User: Here is the target, ribosomal protein L7AE from Eubacteriaceae, or possibly one domain of it: MLDELKAGIVVVGTRQTVKTVKANEARLVYLAKDADGHITDEVESACKNNNVEIIYVDSMEDLGQACGIERKTAAAALLKE
And here is the starting nanobody: EVQLVESGGGLVQTGDSLRLSCAASGSKLSVQDVAWFRQAPGKQRELVARVMEDGGTFYADFAKVRFTISRDTAKQTVYLQMSSLRPEDTAVYYCAVSSNVRGYWGQGTQVTVSS

Computed backbone of the complex, before any changes:
């Protein structure tokens, strides 16, 4: 599941994830299960409206590490190639 | 539109150092996250290091001690300094950026480390 995230270009953060989804440039979205409900709702709504698949990751710490960054991350998008 | 050109690869021996460069044409890199990836024959492409817009860095476990990523804002260039090279570092090295929600890859530069 996360091996594609580690092999491609990723935008990190809720704002950048939503922007990428709305621009139709997201192949997949990753969303941390422990993210704030407001963040979760915003990301899920954008993905549903744009037919983008969401992959849930157990924690923001796990998602940050998978993205190759040293901070907690609520959402990220894998870019289309 | 962004085009990326990697350079600095070559054939070296175990223990050598190389410095890879990633330069953009058509756009500046100063405000974006930049990453180096590598792909050895028959293997999946893997992240090597990332330098973020705010200057923060991240390294894959295999790179933490031996490699350093850096940015020269004035030259709009990102570097990957590789030290103590080993045969398992043999791969095509790519730089990649995202700009305005689009991803861009360079063509890659070959690094070959002989024993």
């Amino acid at each position: 599941m996360l091996d594609e995230l580690k092999a491609g270009i990723v935008v990190v953060g809720t704002r950048q994830t939503v922007k990428t989804v709305k621009a139709n440039e997201a192949r997949l979205v990753y969303l941390a299960k422990d993210a704030d409900g407001h963040i979760t709702d915003e990301v899920e709504s954008a993905c549903k409206n744009n037919n983008v698949e969401i992959i849930y990751v157990d924690s923001m710490e796990d998602l940050g590490q998978a993205c190759g960054i040293e901070r907690k991350t609520a959402a990220a998008a894998l870019l289309k190639e | 539109e962004v085009q990326l050109v990697e350079s600095g690869g070559g054939l070296v021996q175990t223990g050598d150092s190389l410095r890879l460069s990633c330069a953009a044409s058509g756009s500046k890199l100063s405000v974006q996250d930049v990453a180096w990836f590598r792909q050895a024959p028959g293997k999946q492409r893997e992240l090597v290091a990332r330098v973020m817009e705010d200057g923060g860095t991240f390294y894959a476990d295999f790179a933490k001690v031996r490699f350093t990523i850096s940015r020269d804002t004035a030259k709009q260039t990102v570097y990957l300094q590789m030290s103590s090279l080993r045969p398992e570092d043999t791969a095509v090295y790519y730089c990649a950026v995202s700009s305005n929600v689009r991803g861009y890859w360079g063509q890659g530069t070959q690094v070959t480390v002989s024993s």
Where do they meet?

Advisor: The site includes the target's first helix and the stretch after it (Asp3 to Val12), a helical face from Gln16 to Ala23 with Glu25 just beyond, the segment Gln65 to Arg71, and Leu79 and Glu81. The nanobody's framework and CDR3 surround target Ala7 to Ile9, CDR3 also reaches Lys19, Thr20 and Glu25, and CDR2 covers Cys67 to Glu70. Numbering runs sequentially along each chain, without an antibody scheme.

All structures and binding effects here are computational predictions, not measurements. Each variant is compared with the parent sequence, the best design up to that point.

User: What does Phe58Trp/Asn100Gly do? Phe58 in CDR2 rests on target Gly68, Ile69 and Glu70, while Asn100 in CDR3 grazes Lys19.

Advisor: It is predicted to strengthen binding and becomes the parent sequence. Trp58 lies against target Lys6, Gly68 and Ile69, the Gly100 backbone hydrogen-bonds to Gln16, and binder Leu47 now meets Lys6. A broader ring and a more flexible loop could both help, but their effects cannot be separated.

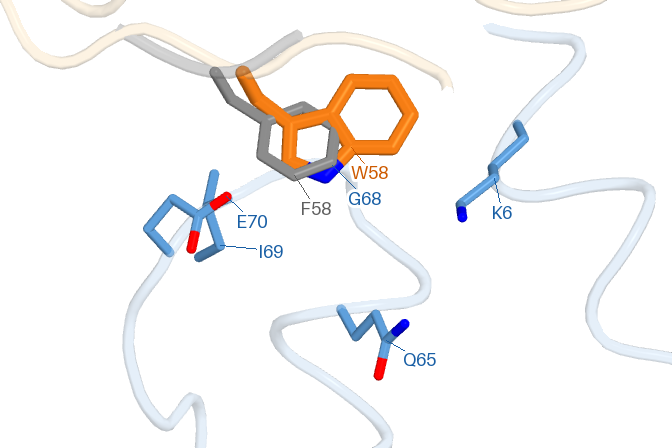
Phe58Trp near target Lys6, Gly68, Ile69 and Glu70, with the old side chain gray, the new one orange and target residues blue. These views use one predicted model apiece and draw its polar contacts as dashes; the text follows the consensus of the predictions, so the two can differ.

User: And Gly100Phe/Gly103Leu? Gly100 has that bond to target Gln16, and Gly103, also in CDR3, lightly touches Ile9 and Leu79.

Advisor: Predicted affinity is far lower, and the nanobody cannot be placed reliably. Bulky side chains in place of two glycines may crowd the interface or restrict the loop's shape.

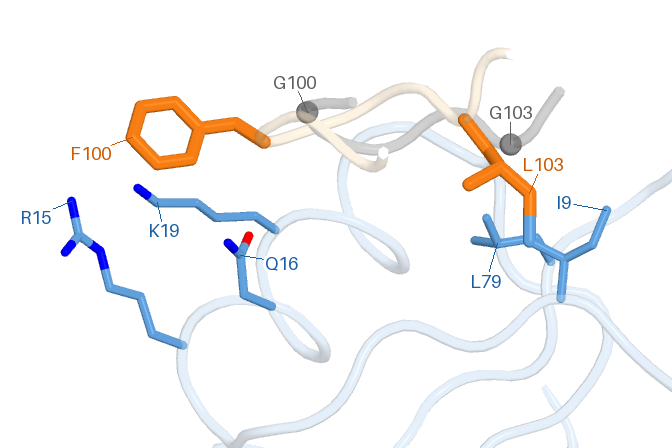
Gly100Phe/Gly103Leu with target Ile9, Gln16, Lys19 and Leu79.

User: In this parent, CDR3's Arg102 only brushes target Glu25 and Leu79. What about Arg102Lys?

Advisor: Computed binding is essentially unchanged, so Arg102 stays. The lysine leans against Glu25, while binder Leu47 loses Lys6. Keeping a long, positive side chain beside the glutamate probably explains the tolerance.

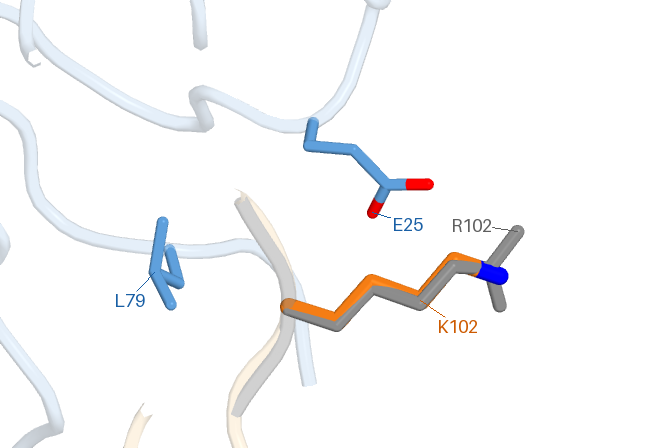
Arg102Lys beside target Glu25 and Leu79.

User: How does Gly100Leu/Val101Ser fare? Gly100 bonds to target Gln16, and Val101 sits against Lys19 and Thr20.

Advisor: It ranks about level with the parent sequence and is not kept. Leu100 makes no consistent contact, and Ser101 retains only Thr20. The bond to Gln16 therefore looks dispensable, and position 100 can accept a larger residue, at least next to serine.

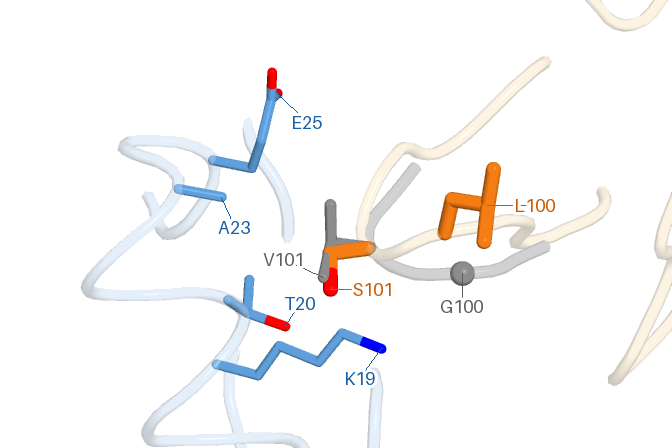
Gly100Leu/Val101Ser with target Lys19, Thr20, Ala23 and Glu25.

User: Arg50Ser/Asp54Asn changes CDR2, where Arg50 hydrogen-bonds to the backbone of target Val10 and Cys67, and Asp54 forms a salt bridge with Arg71. What happens?

Advisor: The pair is predicted to destabilize the complex severely, leaving no trustworthy binding arrangement. Serine is probably too short to reach those backbone groups, and asparagine lacks the charge for a salt bridge. Either loss could be responsible.

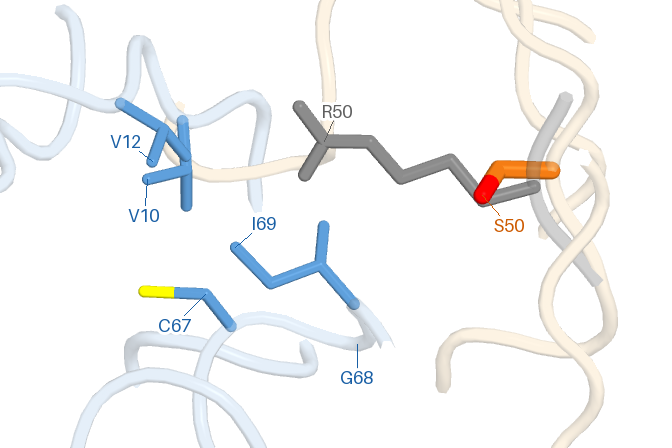
Arg50Ser, overlaid on the parent's pose, with target Val10, Val12 and Cys67 to Ile69.

User: What about Trp58Tyr/Ser98Ile? Trp58 covers target Lys6, Gly68 and Ile69, and Ser98 in CDR3 just reaches Ile9.

Advisor: Predicted affinity hardly moves, and the parent sequence stands. Tyr58 keeps only Gly68 and binder Leu47 loses Lys6, but Ile98 settles against Ile9 and Val11. Added hydrophobic contact in CDR3 may offset the smaller ring.

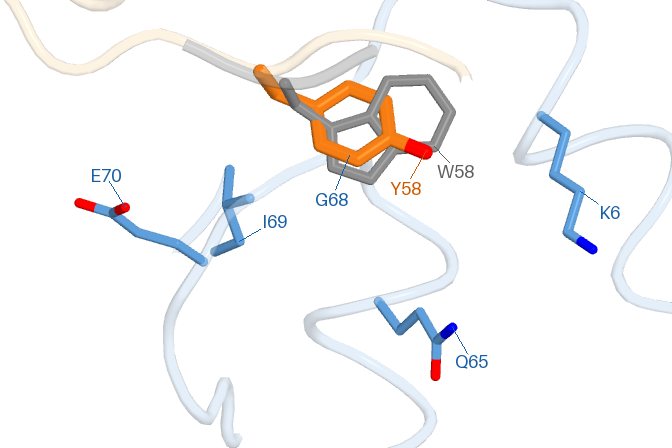
Trp58Tyr near target Lys6, Gly68, Ile69 and Glu70.

User: And Arg50Asn/Arg102Leu? Arg50 holds the backbone of target Val10 and Cys67, while Arg102 skims Glu25 and Leu79.

Advisor: Computed binding goes down sharply, with no dependable placement. Asparagine can donate hydrogen bonds but likely lacks arginine's reach, and leucine offers Glu25 no opposite charge. Arg50 is suspect again, though it has not changed alone.

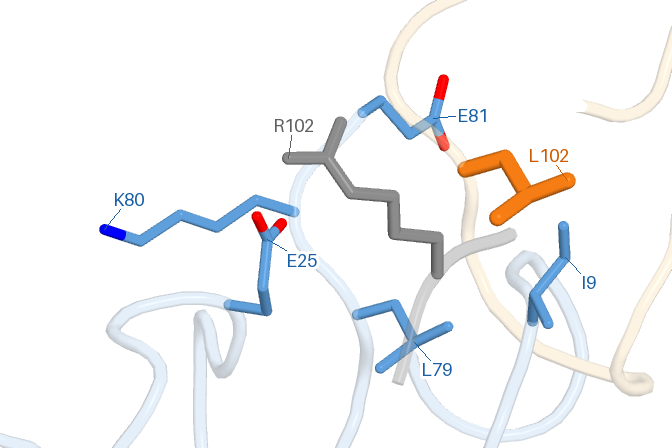
Arg102Leu, overlaid on the parent's pose, with target Ile9, Glu25 and Leu79 to Glu81.

User: What does Gly100Ile/Gly103Gln do to the glycines that touch target Gln16 and Ile9/Leu79, respectively?

Advisor: It ranks far worse, and the complex has no well-defined geometry. Since leucine is tolerated at 100 in another variant, the loss of Gly103, shared with Gly100Phe/Gly103Leu, is the likelier cause. Isoleucine's branching near the backbone could also matter.

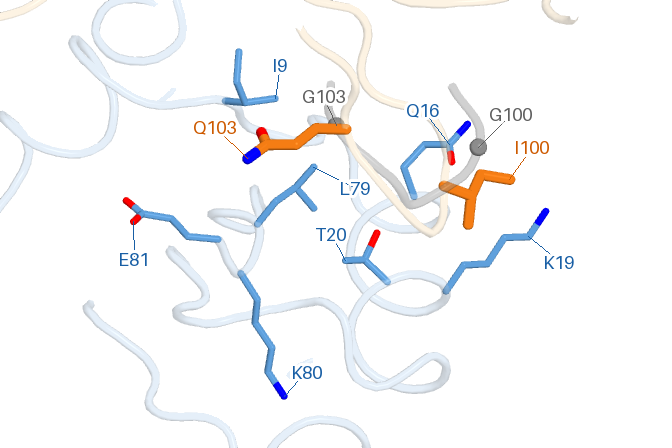
Gly100Ile/Gly103Gln with target Ile9, Gln16, Lys19, Thr20 and Leu79.

User: Met52 in CDR2 lies against target Ile69. What does Met52Glu do?

Advisor: This substitution is predicted to stabilize the complex and joins the parent sequence. Glu52 forms a salt bridge with target Arg71. Binder Arg50 also gains contact with Gly68, while Leu47 loses Lys6. With only one change, the credit is clear, and the likely reason is that a charge pair suits this spot better than methionine's hydrophobic contact.

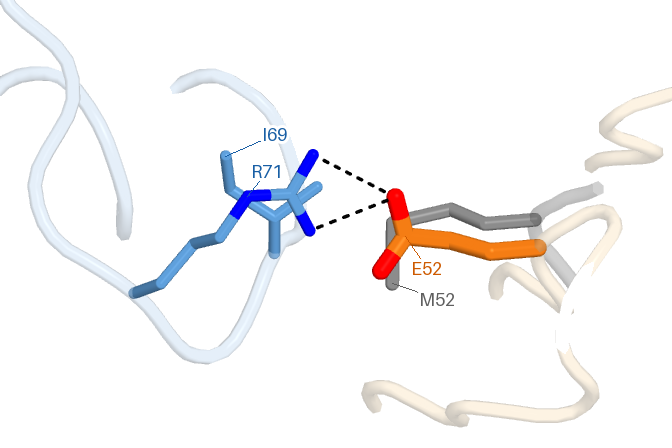
Met52Glu beside target Ile69 and Arg71.

User: How about Val97Leu/Tyr104Asp? Both CDR3 residues make only faint contact with target Ile9.

Advisor: Binding is predicted to weaken greatly, and no convincing complex emerges. Such faint contacts do not explain that. The residues may support the base of CDR3, or aspartate may be unwelcome near the hydrophobic Ile9.

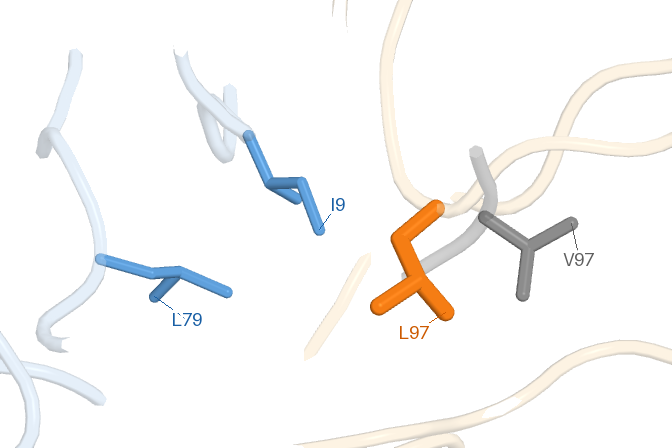
Val97Leu near target Ile9 and Leu79.

User: Arg102 now has a salt bridge with target Glu25, and Tyr104 grazes Ile9. What is the result of Arg102Lys/Tyr104Arg?

Advisor: Predicted affinity is lower, so neither is kept. Lys102 preserves the salt bridge and rests against Glu25, Arg104 still grazes Ile9, and binder Arg50 loses Gly68. Arg102Lys alone is neutral in the earlier parent, which points tentatively to the loss of Tyr104.

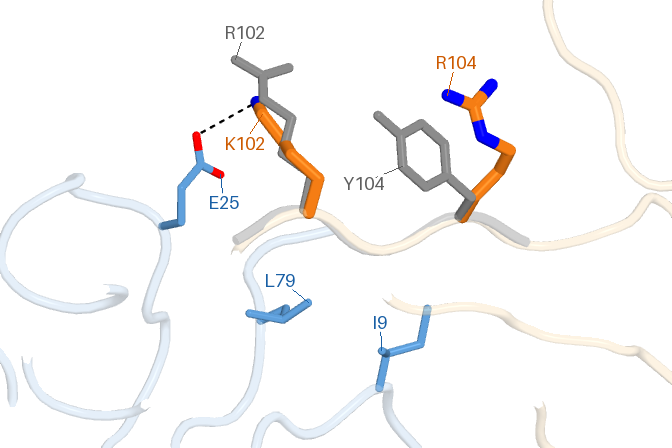
Arg102Lys/Tyr104Arg with target Ile9, Glu25 and Leu79.

User: And Gly100Trp/Val101Tyr? Here Gly100 lightly touches target Val11 and Gln16, and Val101 nestles among Lys19, Thr20, Ala23 and Glu25.

Advisor: This variant ranks much worse, and its position on the target is uncertain. Two adjacent aromatic rings probably need more room than this helical face offers.

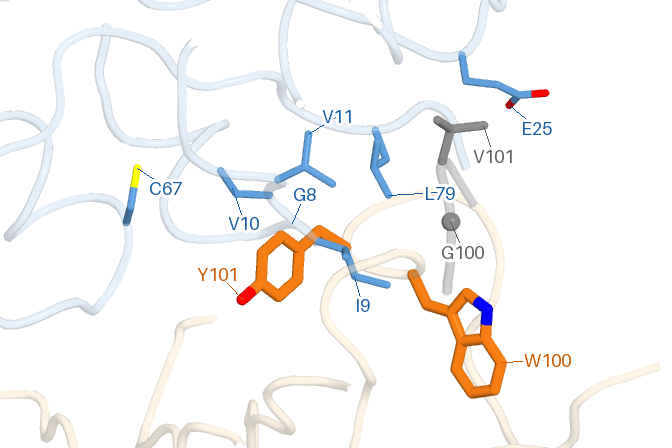
Gly100Trp/Val101Tyr, overlaid on the parent's pose, with target Gly8 to Val11, Glu25, Cys67 and Leu79.

User: What about Glu52Asp/Gly100Arg? Glu52 pairs with target Arg71, and Gly100 brushes Val11 and Gln16.

Advisor: Computed binding goes down steeply. Asp52 scarcely reaches Arg71, Arg100 makes the same faint contacts as glycine, and binder Arg50 loses Gly68. Aspartate is one carbon shorter than glutamate and seems unable to hold the salt bridge, although Arg100 may add its own penalty.

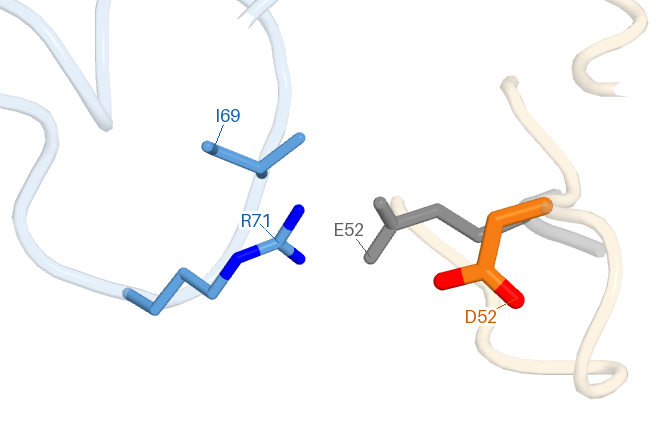
Glu52Asp beside target Ile69 and Arg71.

User: How does Thr57Ile/Val101Thr compare? Thr57 in CDR2 is at the edge of target Glu70, and Val101 contacts Lys19, Thr20, Ala23 and Glu25.

Advisor: Predicted affinity is higher, and both substitutions are carried forward. Ile57 remains marginal to Glu70, Thr101 keeps all four neighbors, and binder Arg102 lies more closely against Glu25. Threonine has valine's shape with a hydroxyl that may suit these largely polar surroundings, but Ile57 could also contribute.

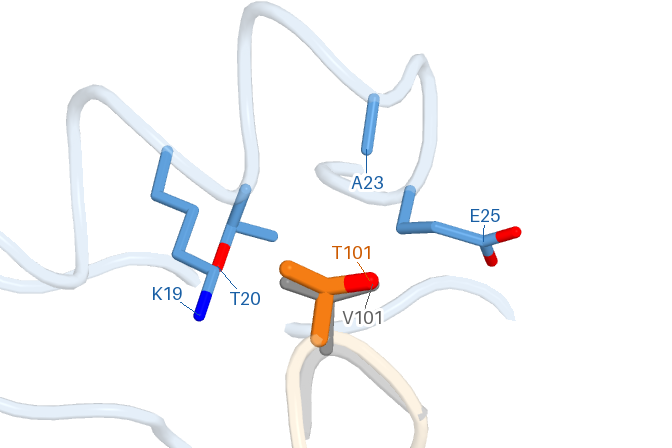
Val101Thr among target Lys19, Thr20, Ala23 and Glu25.

User: What does Leu29Ser/Gly56Ser do? Neither Leu29 in CDR1 nor Gly56 in CDR2 touches the target consistently.

Advisor: It ranks better and becomes the parent sequence. Neither serine makes a lasting contact, so the interface offers no explanation. An indirect effect on loop shape is possible.

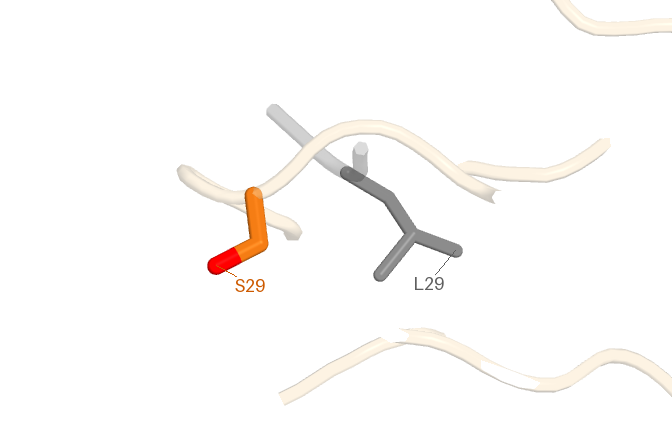
Leu29Ser, with no target residue near enough to be drawn.

User: And Arg50Phe/Trp58Leu? Arg50 bonds to the backbone of target Val10 and Cys67 and rests on Ile69, while Trp58 spans Gly68 to Glu70.

Advisor: The change is predicted to weaken binding drastically, with no credible docked structure, and is not kept. Phenylalanine's side chain cannot supply those hydrogen bonds, and leucine lacks a flat ring to cover the loop, so both may contribute.

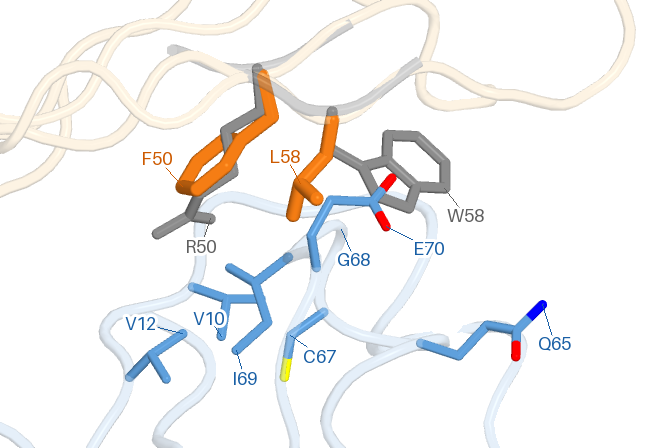
Arg50Phe/Trp58Leu, overlaid on the parent's pose, with target Val10, Val12 and Cys67 to Glu70.

User: Which design is best overall?

Advisor: The one carrying Leu29Ser/Met52Glu/Gly56Ser/Thr57Ile/Phe58Trp/Asn100Gly/Val101Thr. It ranks far better than the start, and its interface is predicted with confidence.

Its sequence is: EVQLVESGGGLVQTGDSLRLSCAASGSKSSVQDVAWFRQAPGKQRELVARVEEDGSIWYADFAKVRFTISRDTAKQTVYLQMSSLRPEDTAVYYCAVSSGTRGYWGQGTQVTVSS

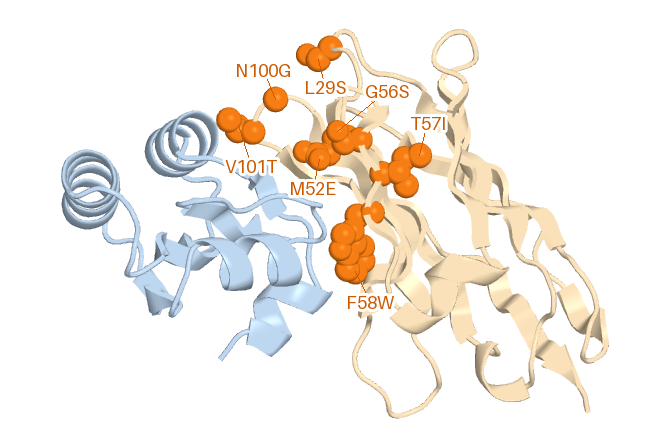
The final complex, with the target pale blue, the binder pale orange and the side chains that differ from the start as orange spheres.

User: So what does this target want from a binder?

Advisor: In CDR2, the predictions favor arginine at 50 to reach the backbone of target Val10 and Cys67, glutamate at 52 to pair with Arg71, and an aromatic ring at 58 over Gly68 to Glu70. In CDR3, they favor a compact residue such as threonine at 101 against Lys19, Thr20 and Ala23, and a positive side chain at 102 for Glu25.

Binder Phe37, Ala96 and Trp105 provide hydrophobic cover for target Ala7 to Ile9. Binder Gln44 bonds to the backbone of Asp3, and Arg45 bonds to that of Ala7 and pairs with Glu81. These positions are never varied, so their importance is inferred from structure alone.

The predictions argue against replacing Arg50 or Gly103, shortening Glu52, putting a charge at 104, or placing large rings at both 100 and 101. Each warning comes from paired substitutions, so the blame on any single residue remains provisional.